Scientist: A tyrosine on one of the target's helices marks this site. What is the protein, and which antibody Fv do we start from?

The target sequence: MTGPQFIAINILIHISINKKITSRELAISTSSSVSYIEQILAVLKRDGYIKSSRGPGGGYTLNKDAKKIAIIQVLNSFNNKTLNKIEQEIYRSVYHNIKTLTLYDISQKIPSVCLEEILIN

The starting heavy chain (HC) and light chain (LC): VH: QVQLQESGPGLVKPSQTLSLTCSFSGFSLGDSGYPYGWIRQPSGKGLEWLAYILFGDLKFYNPSLKSRLTISKDTSKNQVSLKITSVTAADTAVYFCARGDVLFFDYWGQGTLVTVSS VL: DIQMTQSTSSLSASVGDRVTITCRASQRIGIRLAWYQQKPGKAVKLLIYYADSLESGVPSRFSGSGSGTDYTLTISSLQQEDFATYFCQQAYSSTLTFGQGTKLEIK

A model of the two together, with the target as the first chain:
């Protein structure tokens, strides 16, 4: 799992738990720059996982049922297309072990903590 | 609107290679990480999953057929393809392509019949 | 491989009936189960995913249940357009498998 893939999953978990969250708030919660978070959000929006709200107090919400967001699919959104045969076998094993894992499954294992408790405290 | 259409040879002789193509419209393969699969249905029988391709060209195959199957994706042609080598009468079926989210296939083609006969 | 069994191959019912179609997994698959509808000459349609979640655009008369090895698809008030074959599918394993199908015939 690469850095962008890990951050993307973290972003989706935060959006799922908090229902609506801004790029600044995500940068704080993931200890990443706003610019980097916005690059990752652009990919997630392009691939239909999230949508943005217009106007003041905007942010991001899920665009799909969390039960329909497979972790394996999110990893695919950030994969390079050129894997050699060894890399393919490694990723095949990783995907085999996590293919049934969804954003919903992960969100059920993370304690219910609101954005204000995480980011402000 | 997303549409999938299978294309195949209709008739194939035993021992030959069956080649199938799925063409997409209303959606670009290069713009998403959606997984794509092939499923077949022999006449009057159930559905059998054959193969699944993920973004990054990662491939999964039904173990009972794995040595005979090759799935590939061509983003420039907006197509996903399946090859089945060394076909027999048991490979006679309607072949479907599909797109999934969580390995649940929410978009299917209408299917194409392939008959293996001498 | 996980075998999915639909013990009833054909079922007859009248418009307005409550219909239940069953599916059994050879091992526990949790809620990793989908239901599909197949009509001749039409693309296969996803009805229920994750055992009990209704796919967008599917009529509310369809519902799913189950969480271990035994699963049901219920049509609360059968309509003429519900004449079709219904398949369950597990997504617990990387090797995807389907039930044999249940053909629903309207009297």
């Amino acid at each position: 799992m690469t850095g962008p893939q890990f951050i993307a999953i973290n972003i989706l978990i935060h959006i799922s738990i908090n229902k609506k969250i801004t790029s600044r708030e995500l940068a704080i919660s993931t200890s990443s720059s706003v610019s980097y978070i916005e690059q990752i959000l652009a990919v997630l929006k392009r691939d239909g996982y999230i949508k943005s709200s217009r106007g003041p107090g905007g942010g991001y919400t899920l665009n799909k049922d969390a039960k329909k967001i497979a972790i394996i699919q999110v990893l695919n959104s950030f994969n390079n297309k050129t894997l050699n045969k060894i890399e393919q076998e490694i990723y095949r094993s990783v995907y085999h072990n996590i293919k049934t894992l969804t954003l919903y499954d992960i969100s059920q294992k993370i304690p219910s903590v609101c954005l204000e408790e995480i980011l402000i405290n | 609107q997303v549409q999938l259409q299978e294309s195949g040879p209709g008739l194939v002789k035993p021992s030959q290679t069956l080649s199938l193509t799925c063409s997409f419209s209303g959606f670009s393969l290069g713009d998403s990480g959606y997984p794509y699969g092939w499923i077949r249905q022999p006449s009057g029988k159930g559905l059998e999953w054959l193969a699944y391709i993920l973004f990054g060209d990662l491939k999964f195959y039904n173990p009972s057929l794995k040595s005979r199957l090759t799935i590939s994706k061509d983003t420039s042609k907006n197509q996903v393809s399946l090859k089945i080598t060394s076909v027999t009468a048991a490979d006679t079926a309607v072949y479907f392509c599909a797109r999934g989210d969580v390995l649940f296939f929410d978009y299917w083609g209408q299917g194409t019949l392939v008959t293996v006969s001498s | 491989d996980i075998q999915m069994t639909q013990s009833t191959s054909s079922l007859s019912a009248s418009v307005g009936d409550r219909v239940t179609i069953t599916c059994r997994a050879s091992q526990r698959i949790g809620i990793r189960l989908a239901w599909y509808q197949q009509k001749p000459g039409k693309a296969v349609k996803l009805l229920i995913y994750y055992a009990d979640s209704l796919e967008s655009g599917v009529p509310s008369r369809f519902s799913g249940s189950g969480s271990g090895t035994d699963y049901t698809l219920t049509i609360s008030s059968l309509q003429q357009e519900d004449f079709a074959t219904y398949f369950c599918q597990q997504a617990y394993s990387s090797t995807l498998t389907f039930g044999q199908g249940t053909k629903l015939e309207i009297k």

Colleague: It is an Rrf2 family transcriptional regulator from Photobacterium damselae. However believable they seem, the structures and binding effects here are all computed, not measured. Antibody residues carry HC or LC and are numbered sequentially along each chain. Each mutant is compared with the template, the best design so far.

Scientist: What does LC Ala91→Val do in CDR-L3?

Colleague: It is predicted to boost binding, and becomes the template. The starting design has no reliable binding pose, whereas the mutant settles with its valine just grazing target Thr100. So faint a contact hardly explains the gain.

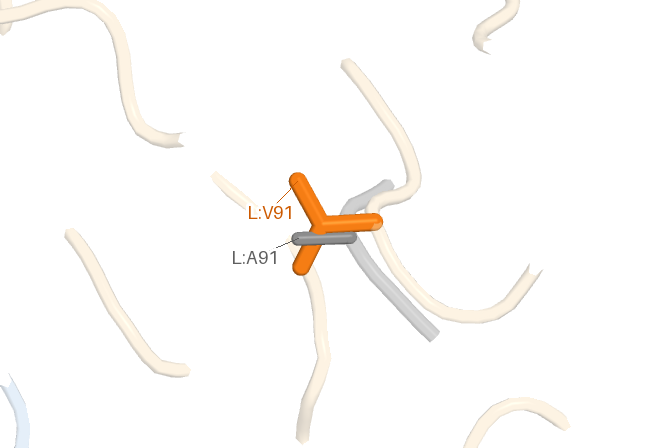
LC Ala91→Val, with the old side chain gray and the new one orange; target residues, blue in close-ups, are too distant to appear here. These views use one predicted model apiece and draw its polar contacts as dashes; the text counts only contacts that most of the models share.

Scientist: And HC Leu103→Phe + LC Ser93→Trp + LC Ser94→Phe, across CDR-H3 and CDR-L3?

Colleague: That mutant ranks far lower. In the template, HC Leu103 brushes target Tyr95, LC Ser93 brushes target Lys99, and LC Ser94 hydrogen-bonds to target His96. With the aromatics, no dependable pose emerges. Crowding is plausible, but no single edit can be blamed.

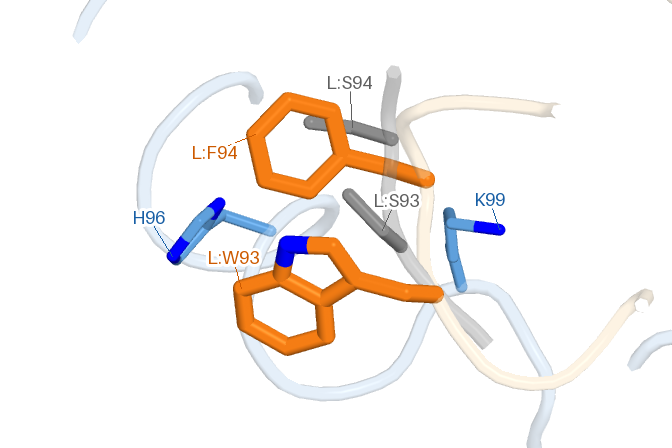
LC Ser93→Trp + LC Ser94→Phe, with target His96 and Lys99.

Scientist: How about LC Glu55→Tyr in CDR-L2?

Colleague: It is expected to reduce affinity sharply. The glutamate forms a salt bridge with target Lys68, and the mutant cannot be placed with confidence. A neutral ring presumably cannot replace that charge pairing.

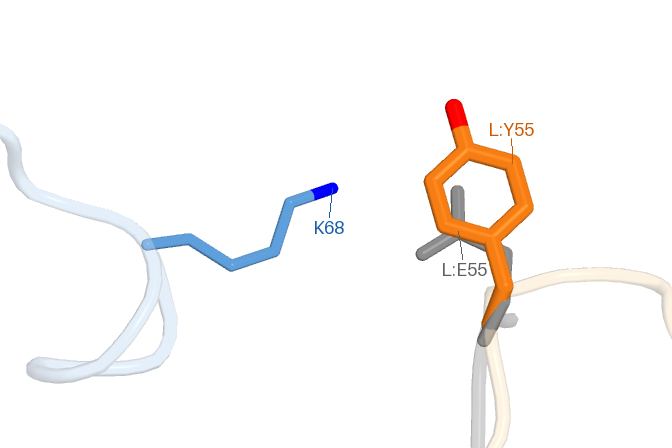
LC Glu55→Tyr, with target Lys68.

Scientist: In the same loop, what comes of LC Ser53→Asp?

Colleague: The modelled interaction gets weaker. Serine hydrogen-bonds to target Lys67, and with aspartate the pose becomes uncertain. An acid beside a lysine sounds attractive, but target Asp65 is also nearby and may repel it.

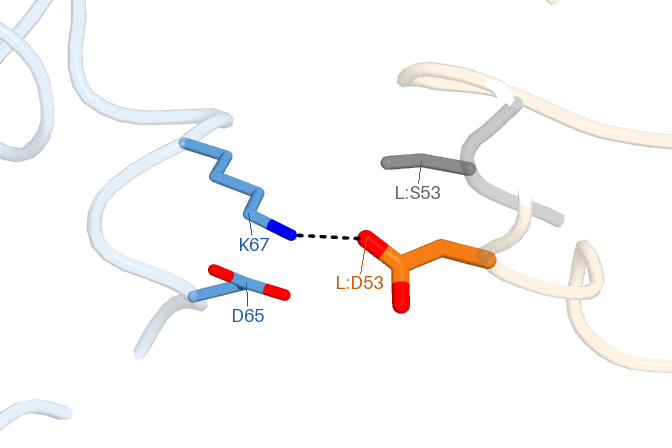
LC Ser53→Asp, with target Asp65 and Lys67.

Scientist: What about HC Ser32→Asn + HC Gly56→Ala + LC Tyr49→Leu?

Colleague: Together they are predicted to diminish binding, with no clear pose. HC Ser32, in CDR-H1, has no lasting contact, and HC Gly56, in CDR-H2, only skims target Leu83 and Gln88. LC Tyr49, though a framework residue, hydrogen-bonds to target Asp65 and lies against both it and Lys68. Losing that tyrosine is a likely cause, but this mutant doesn't isolate it.

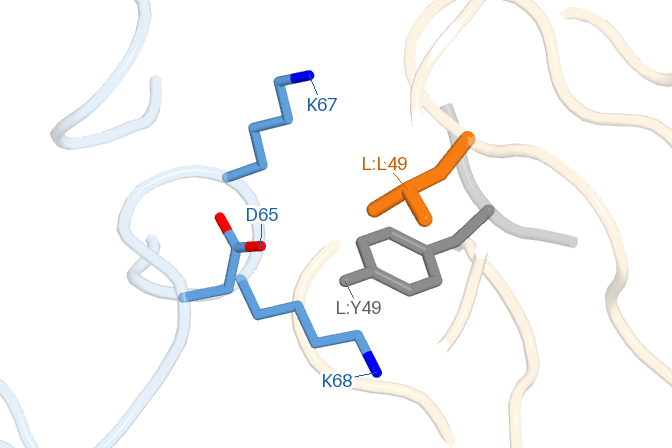
LC Tyr49→Leu, with target Asp65, Lys67 and Lys68.

Scientist: And LC Tyr49→Gln alone?

Colleague: It ranks lower, again without a trustworthy pose. Glutamine can form hydrogen bonds, so polarity alone seems insufficient. The ring probably supplies both the reach to target Asp65 and a flat surface for target Lys68.

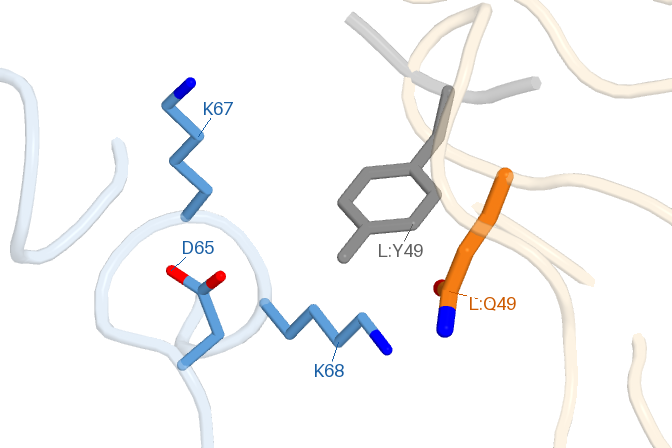
LC Tyr49→Gln, with target Asp65, Lys67 and Lys68.

Scientist: Next door in CDR-L2, what does LC Tyr50→Trp do?

Colleague: Predicted binding is about the same, so the template keeps tyrosine. Both rings rest against target Lys67, and tryptophan adds a hydrogen bond to that residue's backbone and packing with target Thr102. Elsewhere, hydrogen bonds appear from HC Tyr34 to target Lys64 and from the LC Ser93 backbone to target Lys99, while the HC Gly33 backbone loses its bond to target Gln73. Extra contacts need not mean a better design.

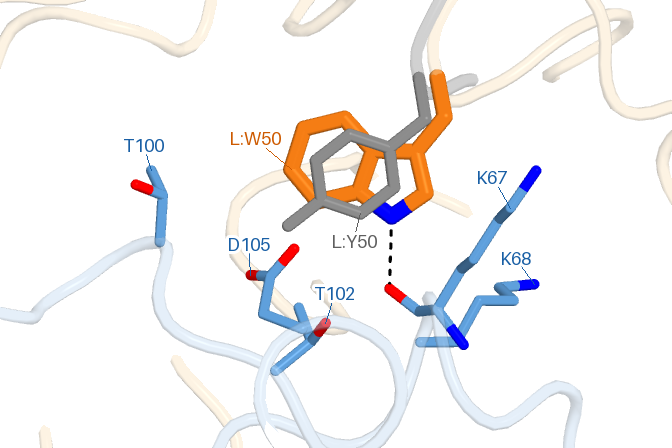
LC Tyr50→Trp, with target Lys67, Lys68, Thr100, Thr102 and Asp105.

Scientist: How does HC Leu54→Ile fare in CDR-H2?

Colleague: The modelled interaction gets stronger, and the edit is carried forward. Either side chain packs against target Tyr95, and the HC Gly33 backbone bond to target Gln73 drops out, so the contacts don't explain the gain. Isoleucine branches nearer the backbone and may fit the ring more snugly.

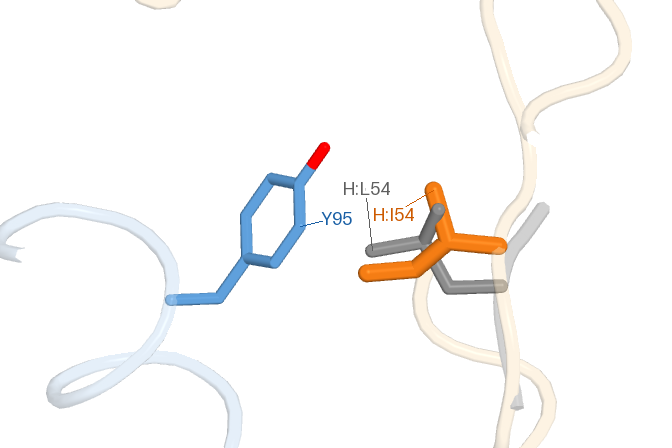
HC Leu54→Ile, with target Tyr95.

Scientist: What happens with HC Gly56→Met + LC Tyr49→Arg + LC Asp52→Lys?

Colleague: They are expected to reduce affinity greatly, and no convincing pose remains. In the template, the glycine just reaches target Gln88, the tyrosine engages target Asp65 and Lys68, and the CDR-L2 aspartate forms a salt bridge with target Lys67. Positive charges facing those lysines probably repel them, though the methionine's bulk could also contribute.

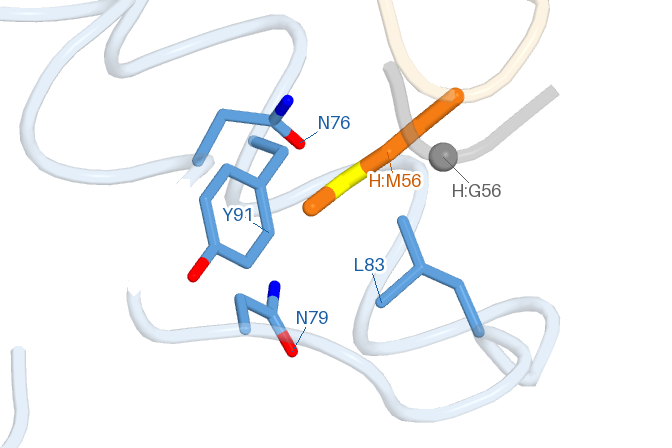
HC Gly56→Met, with target Asn76, Asn79, Leu83 and Tyr91.

Scientist: And HC Phe60→Tyr in CDR-H2?

Colleague: This mutant ranks higher and becomes the template. Phenylalanine sits against target Arg92 and Tyr95, whereas tyrosine hydrogen-bonds to target His96 and leans on Lys99. Its neighbours shift too: HC Leu58 leaves target Gln88 and Tyr91 for Tyr95, which HC Ile54 releases. The added hydroxyl may help by giving the histidine a polar partner.

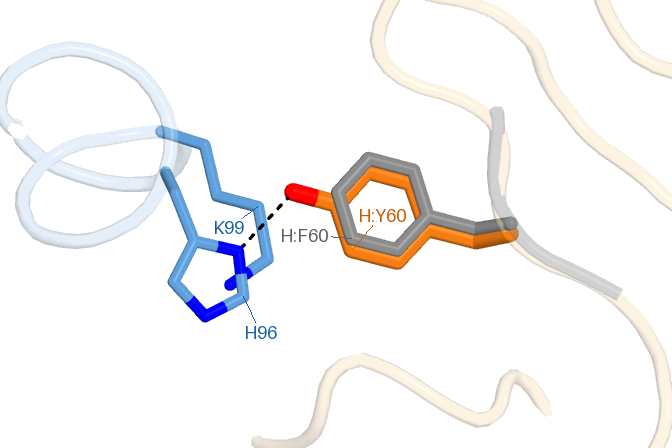
HC Phe60→Tyr, with the old binder laid onto the new pose beside target His96 and Lys99.

Scientist: What does LC Asp52→Asn do?

Colleague: Expected affinity is essentially unchanged, and aspartate stays. In this template it only grazes target Lys67, as does asparagine, while HC Val102 loses its packing with target Thr100 in the mutant. The negative charge seems dispensable here, at least when the shape is preserved.

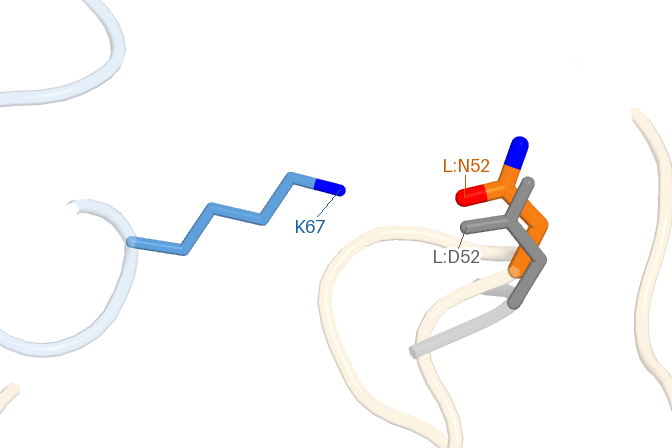
LC Asp52→Asn, with target Lys67.

Scientist: How about LC Ile31→Lys in CDR-L1?

Colleague: It is expected to enhance affinity, and joins the template. Isoleucine lightly touches target Tyr104, and lysine has no persistent partner, so direct contacts offer no explanation. A charged side chain may simply suit this exposed edge better.

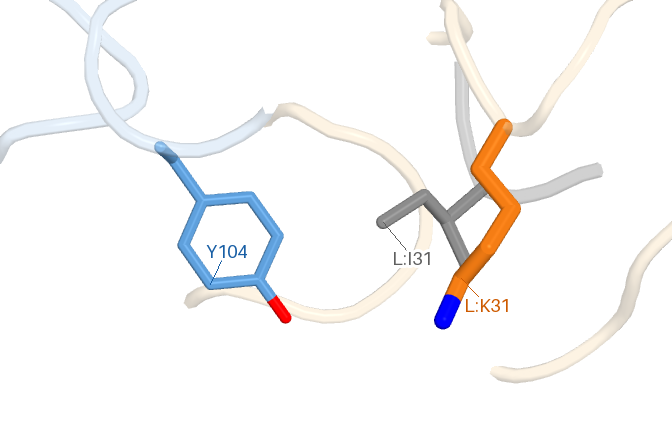
LC Ile31→Lys, with target Tyr104.

Scientist: And HC Gly33→Pro in CDR-H1?

Colleague: It ranks about level, so glycine remains. The backbone hydrogen bond to target Gln73, present again in this template, survives with proline, which may be why the swap is tolerated. A new bond from the HC Lys59 backbone to target Arg92 brings no evident advantage.

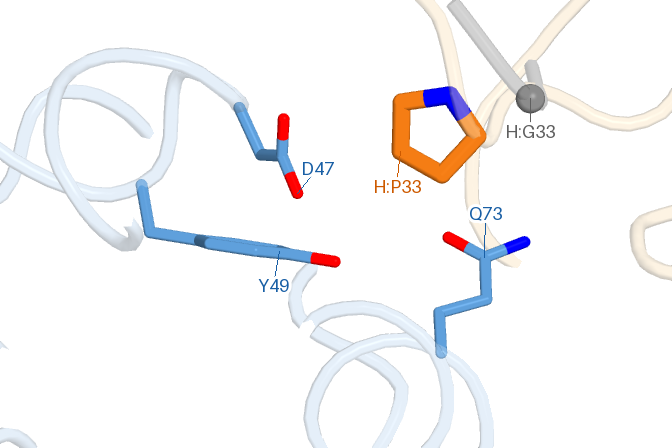
HC Gly33→Pro, with target Asp47, Tyr49 and Gln73.

Scientist: What comes of LC Ser53→Ile?

Colleague: The modelled interaction gets much weaker. Serine's hydroxyl bonds to target Lys67, which isoleucine's side chain cannot do, and the mutant finds no reliable pose. A larger, greasy group probably sits poorly beside that charge.

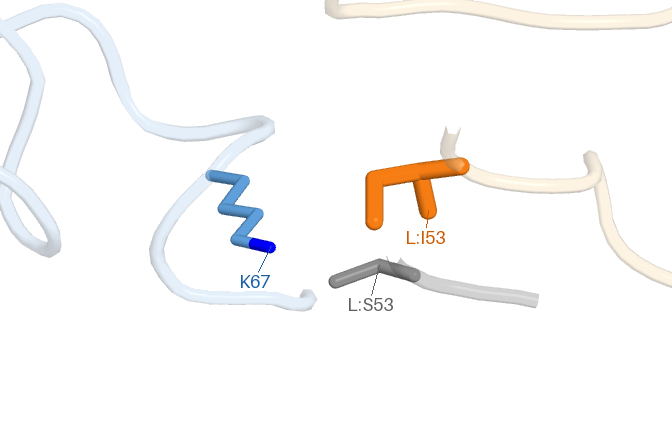
LC Ser53→Ile, with target Lys67.

Scientist: And LC Ser53→Gln?

Colleague: It is predicted to diminish binding severely. Glutamine lies against target Lys67 without serine's hydrogen bond. That lysine also loses its salt bridge with LC Asp52 and its packing with LC Tyr49, while target Lys68 loses its salt bridge with HC Asp106. Since acidic, hydrophobic and neutral polar replacements all rank lower, I infer that this spot favors a small hydroxyl side chain.

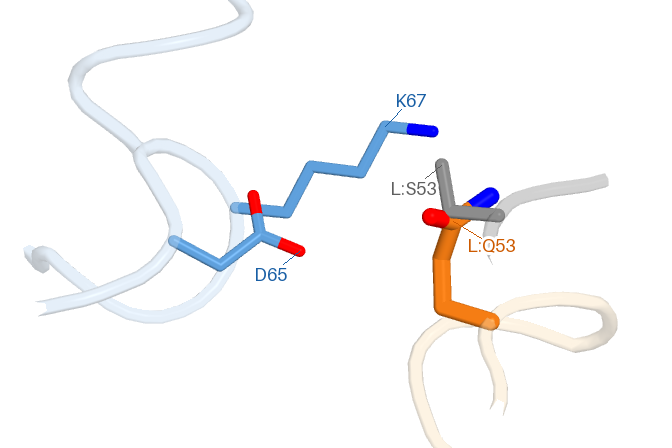
LC Ser53→Gln, with target Asp65 and Lys67.

Scientist: What about HC Ser32→Thr + LC Ser93→Gly + LC Ser94→Leu?

Colleague: The combination is predicted to boost binding, and is kept. HC Thr32 gives up serine's faint contact with target Gln73. LC Gly93 makes a backbone hydrogen bond to target Lys99, which serine only brushes. LC Leu94 nestles against target Tyr95 and His96, where serine merely skims His96 and Lys99. The HC Gly56 backbone also gains a bond to target Gln88, and HC Val102 loses contact with target Ala70. A flexible glycine beside a moderate hydrophobe may fit where the aromatics do not, but the credit cannot be divided.

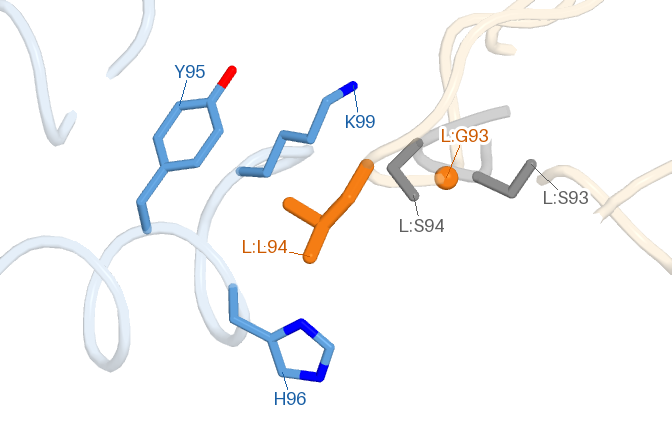
LC Ser93→Gly + LC Ser94→Leu, with target Tyr95, His96 and Lys99.

Scientist: Which design is best overall?

Colleague: The one carrying HC Ser32→Thr + HC Leu54→Ile + HC Phe60→Tyr + LC Ile31→Lys + LC Ala91→Val + LC Ser93→Gly + LC Ser94→Leu. It ranks far higher than the start, and its interface is confidently predicted.

Its sequence: VH: QVQLQESGPGLVKPSQTLSLTCSFSGFSLGDTGYPYGWIRQPSGKGLEWLAYIIFGDLKYYNPSLKSRLTISKDTSKNQVSLKITSVTAADTAVYFCARGDVLFFDYWGQGTLVTVSS VL: DIQMTQSTSSLSASVGDRVTITCRASQRIGKRLAWYQQKPGKAVKLLIYYADSLESGVPSRFSGSGSGTDYTLTISSLQQEDFATYFCQQVYGLTLTFGQGTKLEIK

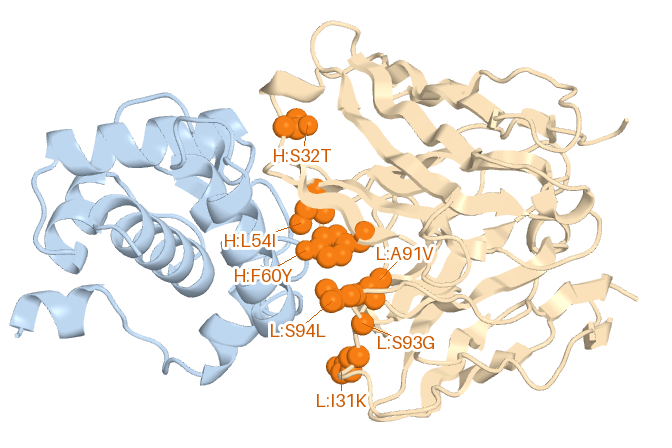
The whole final complex, with the target pale blue, the binder pale orange and side chains that differ from the start as orange spheres.

Scientist: So what does this target want from a binder?

Colleague: The predictions favor hydrophobic and aromatic cover for target Tyr95, supplied by HC Tyr52, HC Ile54, HC Tyr60 and LC Leu94. HC Tyr60 no longer bonds to target His96 in this model, so that bond is uncertain. HC Phe55 and HC Leu58 extend the patch over target Tyr91. The backbones of LC Val91 and LC Gly93 hold target Lys99, and LC Arg32 pairs with target Asp105.

Around target Lys64, Asp65, Lys67 and Lys68, they favor well-placed acids and hydroxyls: HC Asp101, HC Asp106 and LC Glu55 for salt bridges, tyrosine at LC 49 and serine at LC 53. LC 50 accepts tyrosine or tryptophan, and LC 52 aspartate or asparagine. They argue against replacing LC Tyr49 or LC Glu55 and against enlarging LC Ser53. Less certainly, because those edits come in groups, they disfavor positive charges facing the lysine patch and bulky aromatics crowded into CDR-H3 and CDR-L3.